# Fitting a minibinder to molybdopterin synthase

How does a small helical protein hold a surface where aromatic rings and a methionine lie among charged side chains and exposed backbone? It has to cover the greasy parts while leaving polar groups with a partner or with water. That is the problem posed by our target, the catalytic subunit of bacterial molybdopterin synthase.

The target sequence: MTIKICDVAFEPFSEIQTFQNALALNGKFGATSIFIGTMRDFNDGDDVQAMMLEHYDGMTQKQLTKMVTTTKSKWQILDFLIVHRIGEILPNEPIVLVAVWSAHRNEAFEACRYLMEELKANAPFWKLEKLATNQNRWVSKF

The starting binder, 89 residues long: SEAIAGLTGDQLEALRQFRAMVRRLALAGPDAPFSDEDRRIIARASRALGRAFIYALRDQMRIYASLDFTEEEIDAFADFVEEFVAAHR

A model of the two together, with the target as the first chain:
């Protein structure tokens, strides 16, 4: 089980390859489903120049672990990787990576989608948007 | 911390009340409603300490209260909230 919180930029495809190479699952997985969320330069009709993500680390780990535990109870998956960025994030930088390995495609698609939706709805991050007008806006949800 | 040291007496009291409320609601569980006193504490904190982050924390309290934290973990969270609110007022 791997949940990584990064305060520096990460490269999603390198994370996926490194994690997959470390899995002892040769011949076992037949599907990999991947979601990559990326910082846009706009939100709610405004130009967004930067975003700051804040969290309390102890709470983040518990909530993400709970989400993964629930996902594993619903679908037979072989393994998963979540990488989530925090701190100051600039446009075009990755925010989140979710990857799921399973024997068959249905489990990979459904588990990856479920984790993505749970992260959007229930991840305990709060966000400050730095707008082009030099105004800041705290957002309670992603 | 320097952020807390820079607060006025009214800001300190508003922050103390807000911190105590966060701790109490985290212990009470996700279904506990905001009381009239809680709403007054939130409004006071918003006026004294600045506004949007206080309401962002309020909106996330159900998530925090749904986690199985020890009292020590809840106290650490309340300390974090106190410092963060003071720093971003």

However plausible they look, all the structures and binding effects here are computed, not measured. Every mutation is made in the binder and judged against the current lead, initially the starting design.

## Round 1

Would aspartate 59 to glutamine tighten or loosen the grip on the target? Loosen it, the prediction says. The binder's Asp59, on helix 4, has no steady target contact, and the variant cannot be placed reliably, so the contacts leave this loss unexplained.

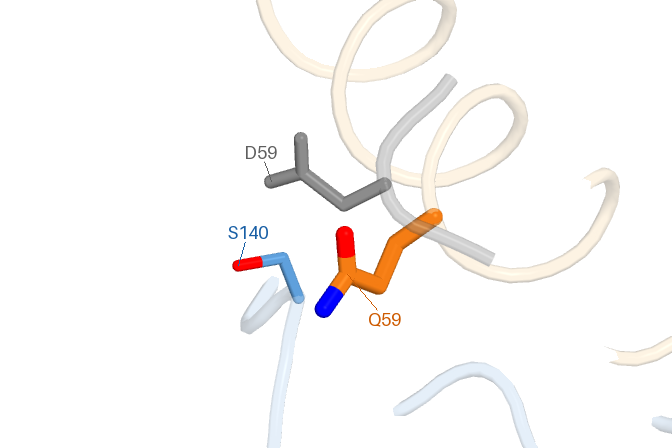
Aspartate 59 to glutamine near target Ser140, with the old side chain gray, the new one orange and target residues blue. The close-ups each come from a single predicted structure, whose polar contacts are dashed; only those that persist from model to model count as bonds in the text.

## Round 2

How do tyrosine 64 to tryptophan and alanine 76 to phenylalanine look for binding? Poor; predicted binding deteriorates. The binder's Tyr64 rests against target Met59 and Trp126, while its Ala76, on helix 5, grazes target Tyr56. Either larger ring might crowd the interface, but there is no dependable pose to inspect.

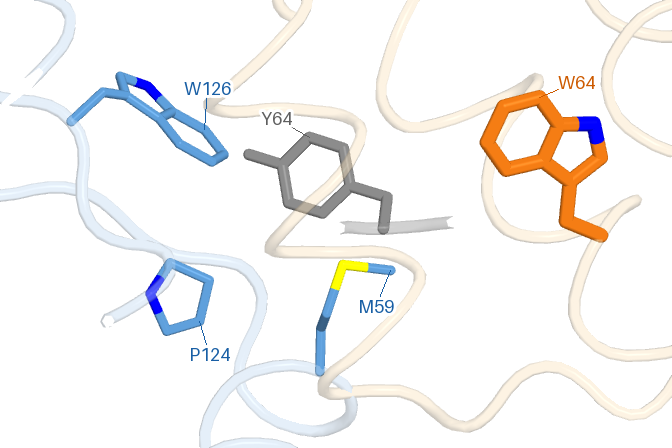
Tyrosine 64 to tryptophan, overlaid on the earlier pose, with target Met59, Pro124 and Trp126.

## Round 3

Alanine 56 to threonine with glutamine 60 to phenylalanine would impair recognition of the target. True? True, as modelled. On helix 4, the binder's Ala56 meets target Ser140, and its Gln60 hydrogen-bonds to the target backbone at Phe125 and Ser140. Phenylalanine cannot make those bonds, which may be why no convincing pose emerges, though threonine could share the blame.

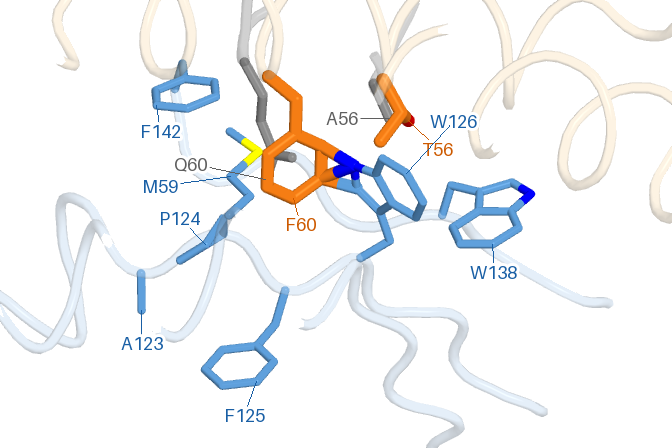
Glutamine 60 to phenylalanine and alanine 56 to threonine, with target Phe125, Trp126 and Trp138.

## Round 4

Is the glutamate 73 to valine variant a stronger binder? No, it is predicted to be weaker. Glu73, on binder helix 5, forms a salt bridge with target Lys62, whereas the variant's placement is uncertain. The lost charge may matter, as may valine's poor fit in helices.

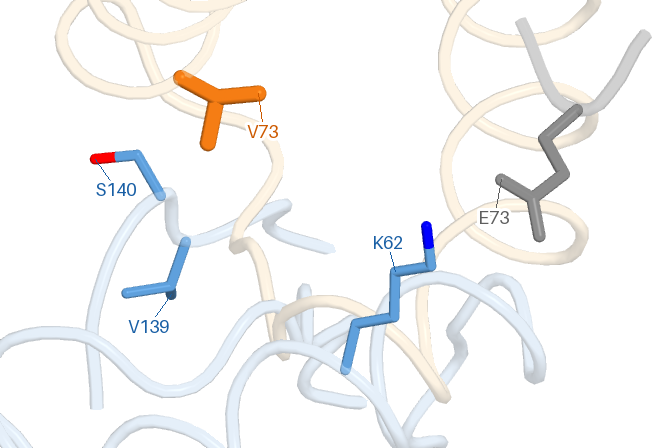
Glutamate 73 to valine, overlaid on the earlier pose, with target Lys62.

## Round 5

Would alanine 52 to aspartate with phenylalanine 53 to leucine tighten or loosen the grip? Tighten it, by prediction, and both carry forward. The binder's Asp52 leans on target Trp138, which alanine only brushed, while its Leu53 keeps Trp138 but gives up target Trp126. Farther along helix 4, Asp59 gains a hydrogen bond to target Ser140 and Gln60 meets target Pro124, suggesting that the pair lets the helix settle better.

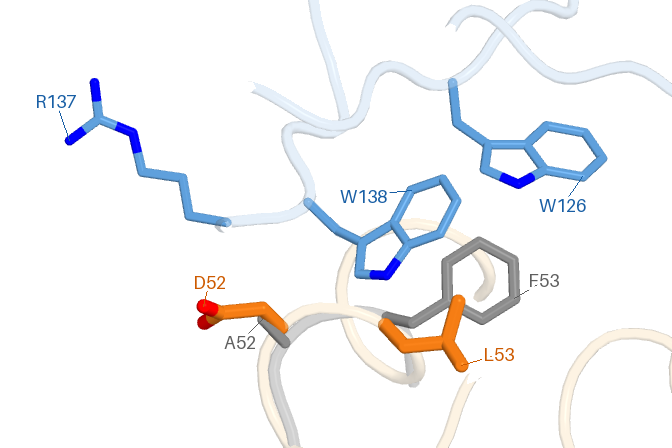
Alanine 52 to aspartate and phenylalanine 53 to leucine, with target Trp126 and Trp138.

## Round 6

How do leucine 53 to lysine and phenylalanine 84 to glutamine look? Poor; computed binding declines. The binder's Lys53 keeps the contact with target Trp138 and adds a salt bridge to target Glu54. But its Phe84 covered target Glu54, Trp126 and Trp138, and glutamine merely skims Glu54. The lost aromatic cover probably outweighs the new charge pair.

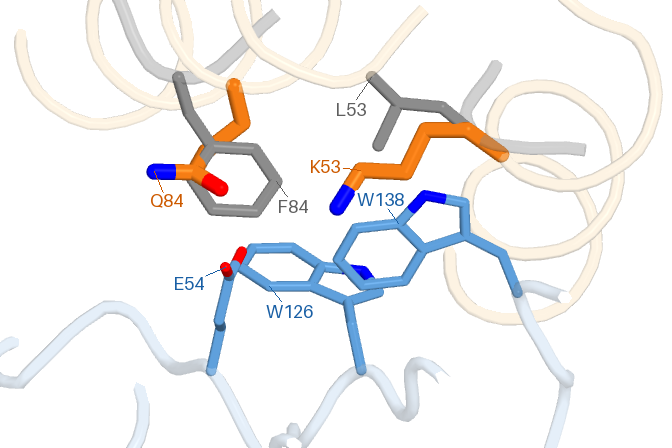
Leucine 53 to lysine and phenylalanine 84 to glutamine, with target Glu54, Trp126 and Trp138.

## Round 7

Aspartate 52 to histidine with leucine 67 to histidine would impair recognition. True? True, recognition is expected to suffer. Binder position 52 touches target Trp138 either way. In the binder's loop, however, Leu67 lay against target Met59, Lys62 and Gln63, and histidine finds no lasting contact, making it the likelier cause.

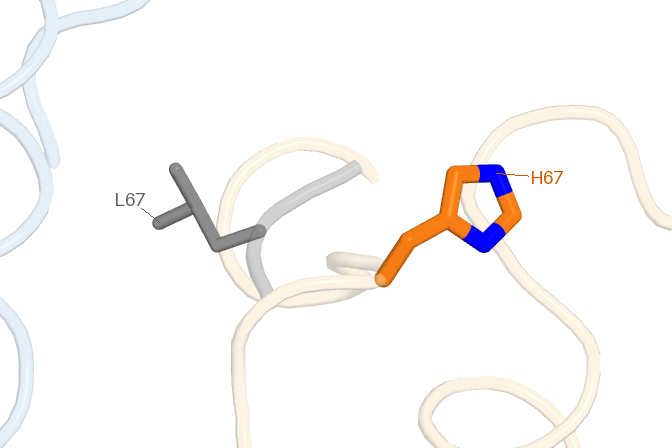
Leucine 67 to histidine, with the old binder overlaid on the new pose.

## Round 8

Is the arginine 58 to leucine variant a stronger binder? Yes, far stronger in the prediction, and it becomes the current lead. Arg58, on binder helix 4, had no steady partner on the target. Leucine settles against target Phe142, as does the binder's Tyr55, plausibly sheltering that ring from water. The gain comes even though binder Glu73 loses its salt bridge to target Lys62.

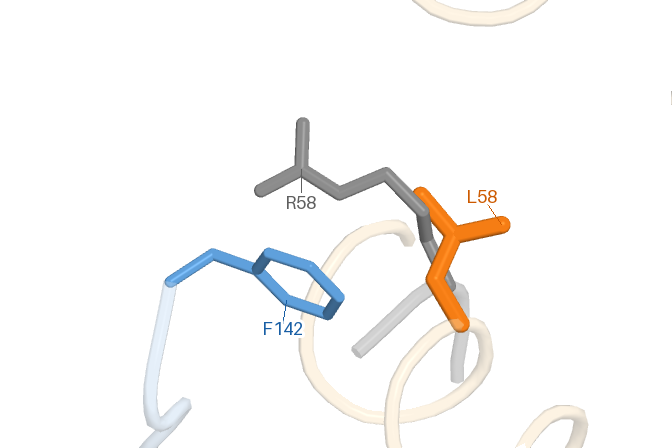
Arginine 58 to leucine, with target Phe142.

## Round 9

Would leucine 57 to threonine with phenylalanine 69 to tyrosine tighten or loosen the grip? Tighten it, as computed, and both join the current lead. The binder's Thr57 hydrogen-bonds to target Trp126, which leucine simply touched. Its Tyr69 stays against target Lys62 and turns a contact with target Gly58 into a hydrogen bond to the backbone. Each new hydroxyl finds a partner, but we cannot divide the credit.

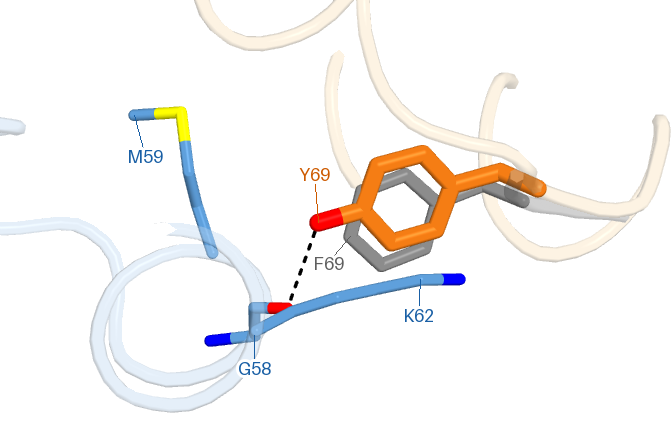
Phenylalanine 69 to tyrosine, with target Gly58, Met59 and Lys62.

## Round 10

How does aspartate 59 to tryptophan look for binding? Unremarkable, with predicted binding about unchanged, so aspartate stays. Tryptophan still touches target Lys141 and Phe142, but gives up target Ser140 and the hydrogen bond to the Lys141 backbone. Its broader surface may just repay those losses.

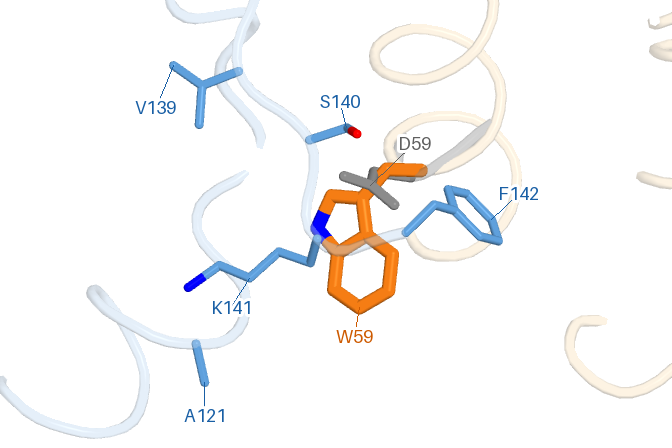
Aspartate 59 to tryptophan, with target Ser140, Lys141 and Phe142.

## Round 11

Leucine 58 to phenylalanine would impair recognition. True? Not true; modelled recognition stays steady, and leucine is kept. Either side chain meets target Phe142. The binder's Phe34 and Ile42 now reach that ring too, without evident benefit, so leucine may already cover it well enough.

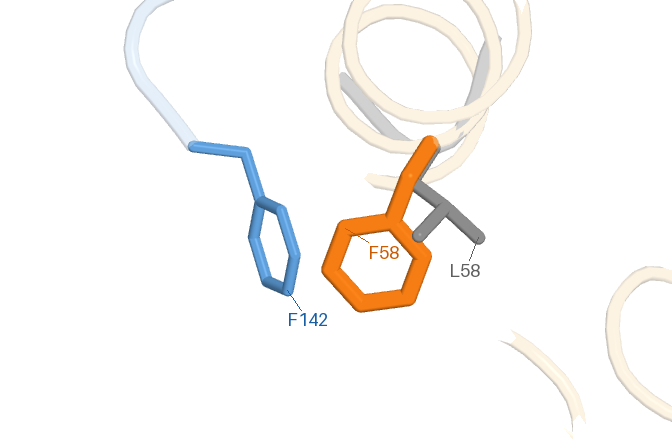
Leucine 58 to phenylalanine, with target Phe142.

## Round 12

Do tyrosine 55 to valine and tyrosine 69 to asparagine make a stronger binder? No, it is predicted to bind about as well, and neither is kept. The binder's Val55 retains target Phe142 and adds Ser140. Its Asn69 hydrogen-bonds to target Lys62 instead of Gly58, and its Glu73 regains the salt bridge. This looks like an even exchange of polar contacts.

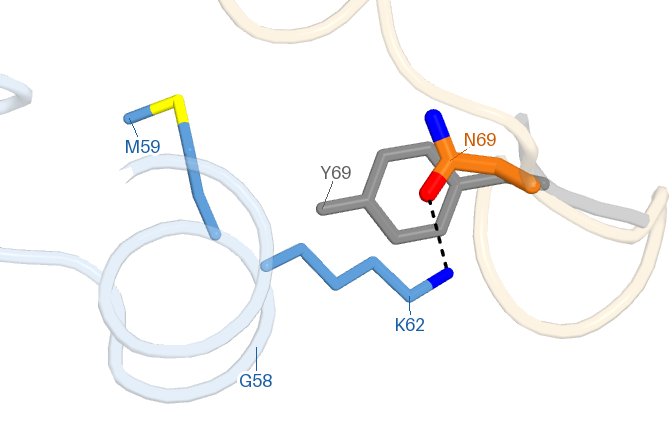
Tyrosine 69 to asparagine, with target Gly58, Met59 and Lys62.

## Round 13

Would tyrosine 64 to methionine with tyrosine 69 to asparagine tighten or loosen the grip? Likely neither, by prediction, so the current lead stands. The binder's Met64 holds target Met59 but loses Tyr56, and its Asn69 again bonds to target Lys62. In this pairing, a flexible nonpolar chain seems able to replace the ring at 64.

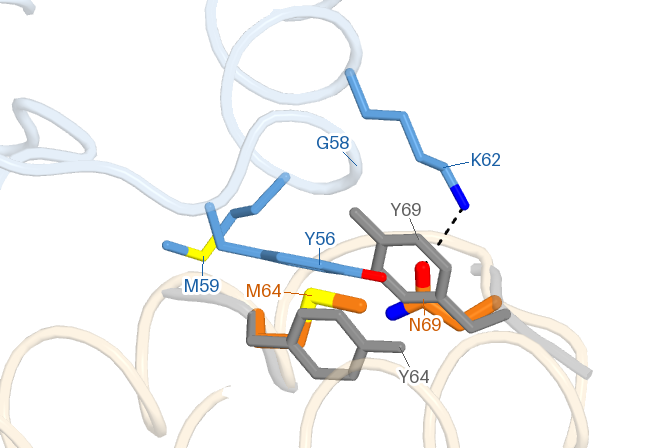
Tyrosine 64 to methionine and tyrosine 69 to asparagine, with target Tyr56, Met59 and Lys62.

## Round 14

How does aspartate 59 to tyrosine look? Unremarkable; computed binding holds level, and aspartate remains. Tyrosine lies against target Lys141 and Phe142 and bonds to the target backbone at Ala121 rather than Lys141. Meanwhile the binder's Ser66 and Tyr69 lose hydrogen bonds, perhaps cancelling any local gain.

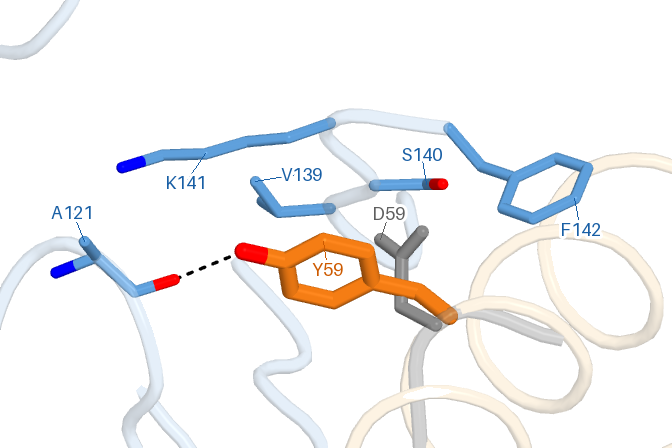
Aspartate 59 to tyrosine, with target Ala121, Lys141 and Phe142.

## Round 15

Phenylalanine 77 to histidine would impair recognition. True? Not true; predicted recognition is much the same, and phenylalanine stays. From binder helix 5, either ring rests on target Tyr56, which suggests that this spot accepts a flat side chain with some polarity.

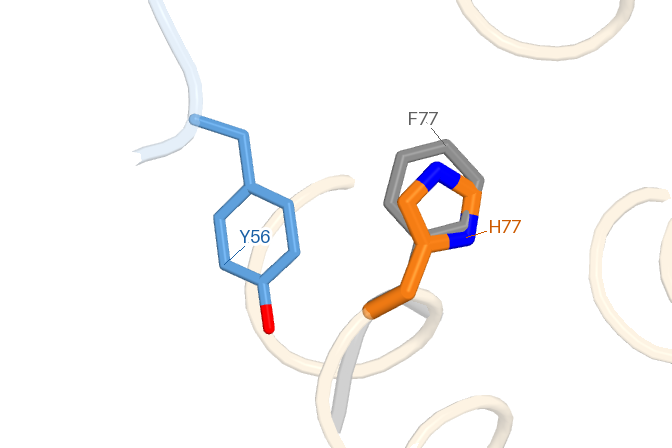
Phenylalanine 77 to histidine, with target Tyr56.

## Round 16

Do tyrosine 64 to serine and leucine 67 to asparagine make a stronger binder? No, a weaker one, as modelled. The binder's Tyr64 covered target Tyr56 and Met59, and its Leu67 lay along target Lys62, Gln63 and Lys66. The polar replacements hardly reach the surface, so lost nonpolar packing is the probable cost.

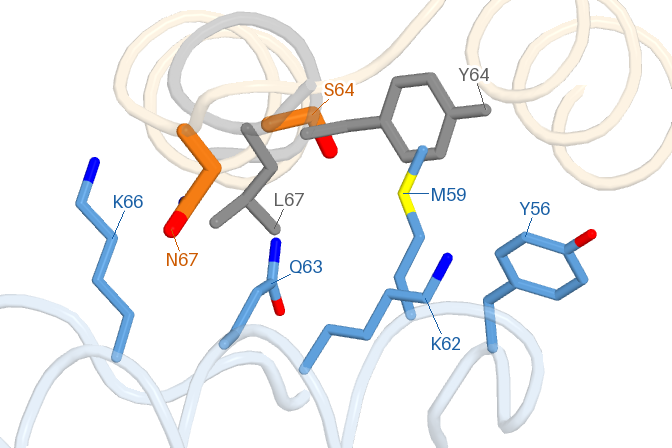
Tyrosine 64 to serine and leucine 67 to asparagine, with target Met59, Gln63 and Lys66.

## Round 17

Would alanine 56 to methionine with leucine 67 to histidine tighten or loosen the grip? Loosen it greatly, the prediction says. The binder's Met56 presses on target Trp126, Trp138, Val139 and Ser140, which alanine only grazed, and its His67 trades contact with target Lys62 for a hydrogen bond to target Gln63. Yet binder Tyr64 loses target Tyr56, and binder Ser66 and Tyr69 lose hydrogen bonds. The new contacts may come at the expense of overall fit.

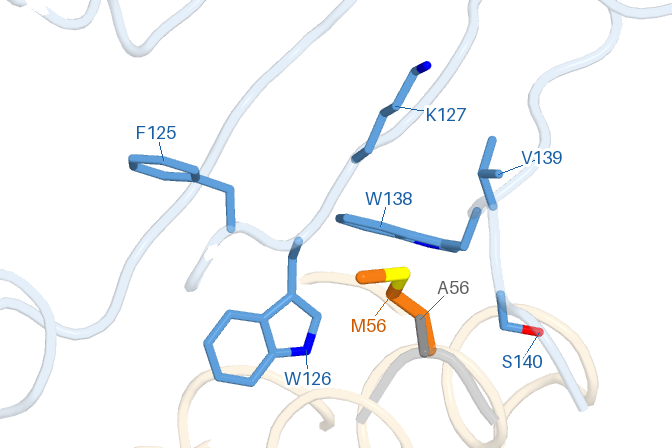
Alanine 56 to methionine, with target Trp126, Trp138, Val139 and Ser140.

## Round 18

How does phenylalanine 77 to aspartate look? Very poor; predicted binding falls sharply. Aspartate still touches target Tyr56, but binder Tyr64 loses that ring and binder Tyr69 loses its bond to target Gly58. Since histidine is tolerated here, the likely trouble is a small, water-seeking charge where a ring used to lie.

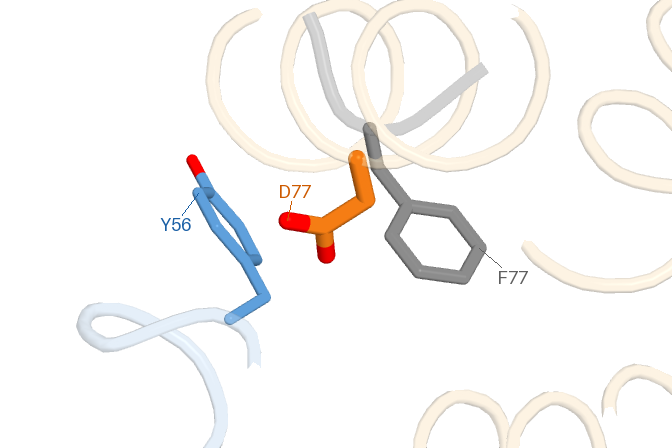
Phenylalanine 77 to aspartate, with target Tyr56.

## Round 19

Alanine 56 to methionine with threonine 57 to methionine would impair recognition. True? True, and the predicted damage is large. Both methionines meet target Trp126, but threonine's hydrogen bond to it disappears, as does the bond from binder Asp59 to target Lys141. The added bulk may wedge helix 4 out of position.

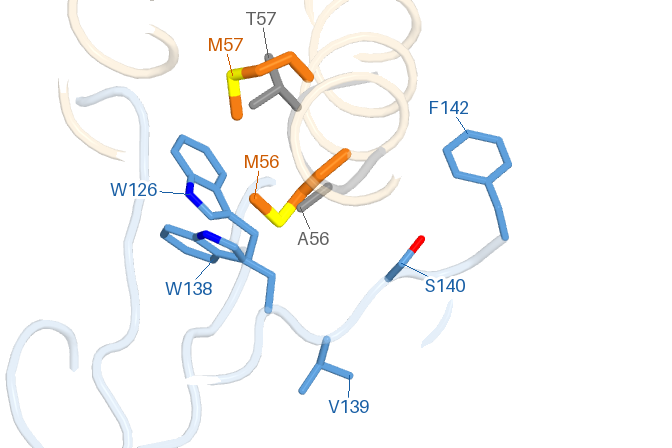
Alanine 56 and threonine 57 to methionine, with target Trp126, Trp138 and Ser140.

## What does this target want?

The best design is the round 9 variant, predicted to bind far better than the start. It differs by Asp52, Leu53, Thr57, Leu58 and Tyr69.

Its sequence: SEAIAGLTGDQLEALRQFRAMVRRLALAGPDAPFSDEDRRIIARASRALGRDLIYATLDQMRIYASLDYTEEEIDAFADFVEEFVAAHR

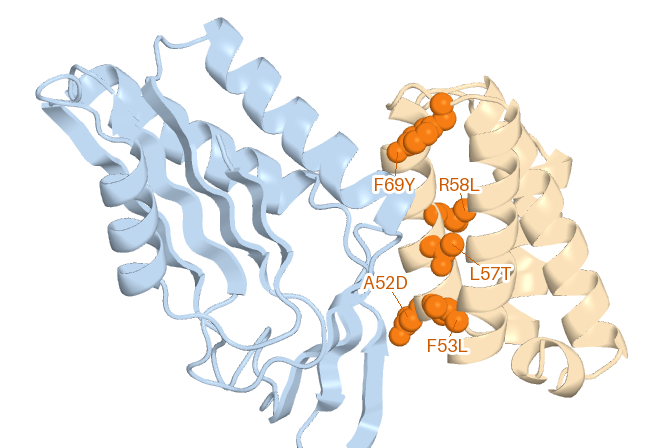
The final complex, with the target pale blue, the binder pale orange and side chains that differ from the start as orange spheres.

The predictions favor nonpolar cover for the target's rings. The clearest case is binder position 58, where leucine or phenylalanine meets target Phe142. The binder's Leu53, Phe80 and Phe84 together cover target Trp126 and Trp138, and a ring at binder position 77 suits target Tyr56. Along target Met59 to Lys66, the preferred binder offers a sizeable, largely nonpolar residue at 64 and leucine at 67.

They also favor polar groups with partners: binder Gln60 bonds to the backbone of target Phe125, while binder Thr57 and Tyr69, helpful as a pair, bond to target Trp126 and Gly58. There is some latitude, since asparagine at 69 holds level in two pairings, as do tryptophan and tyrosine at 59.

What do they disfavor in the binder? Aspartate at 77 and, in the starting design, glutamine at 59 or valine at 73. Every variant that enlarges Ala56, makes Leu67 polar, or replaces Gln60 or Phe84 also fares worse, though always alongside a second mutation. Extra contact, it seems, is worth little if the rest of the interface has to give way.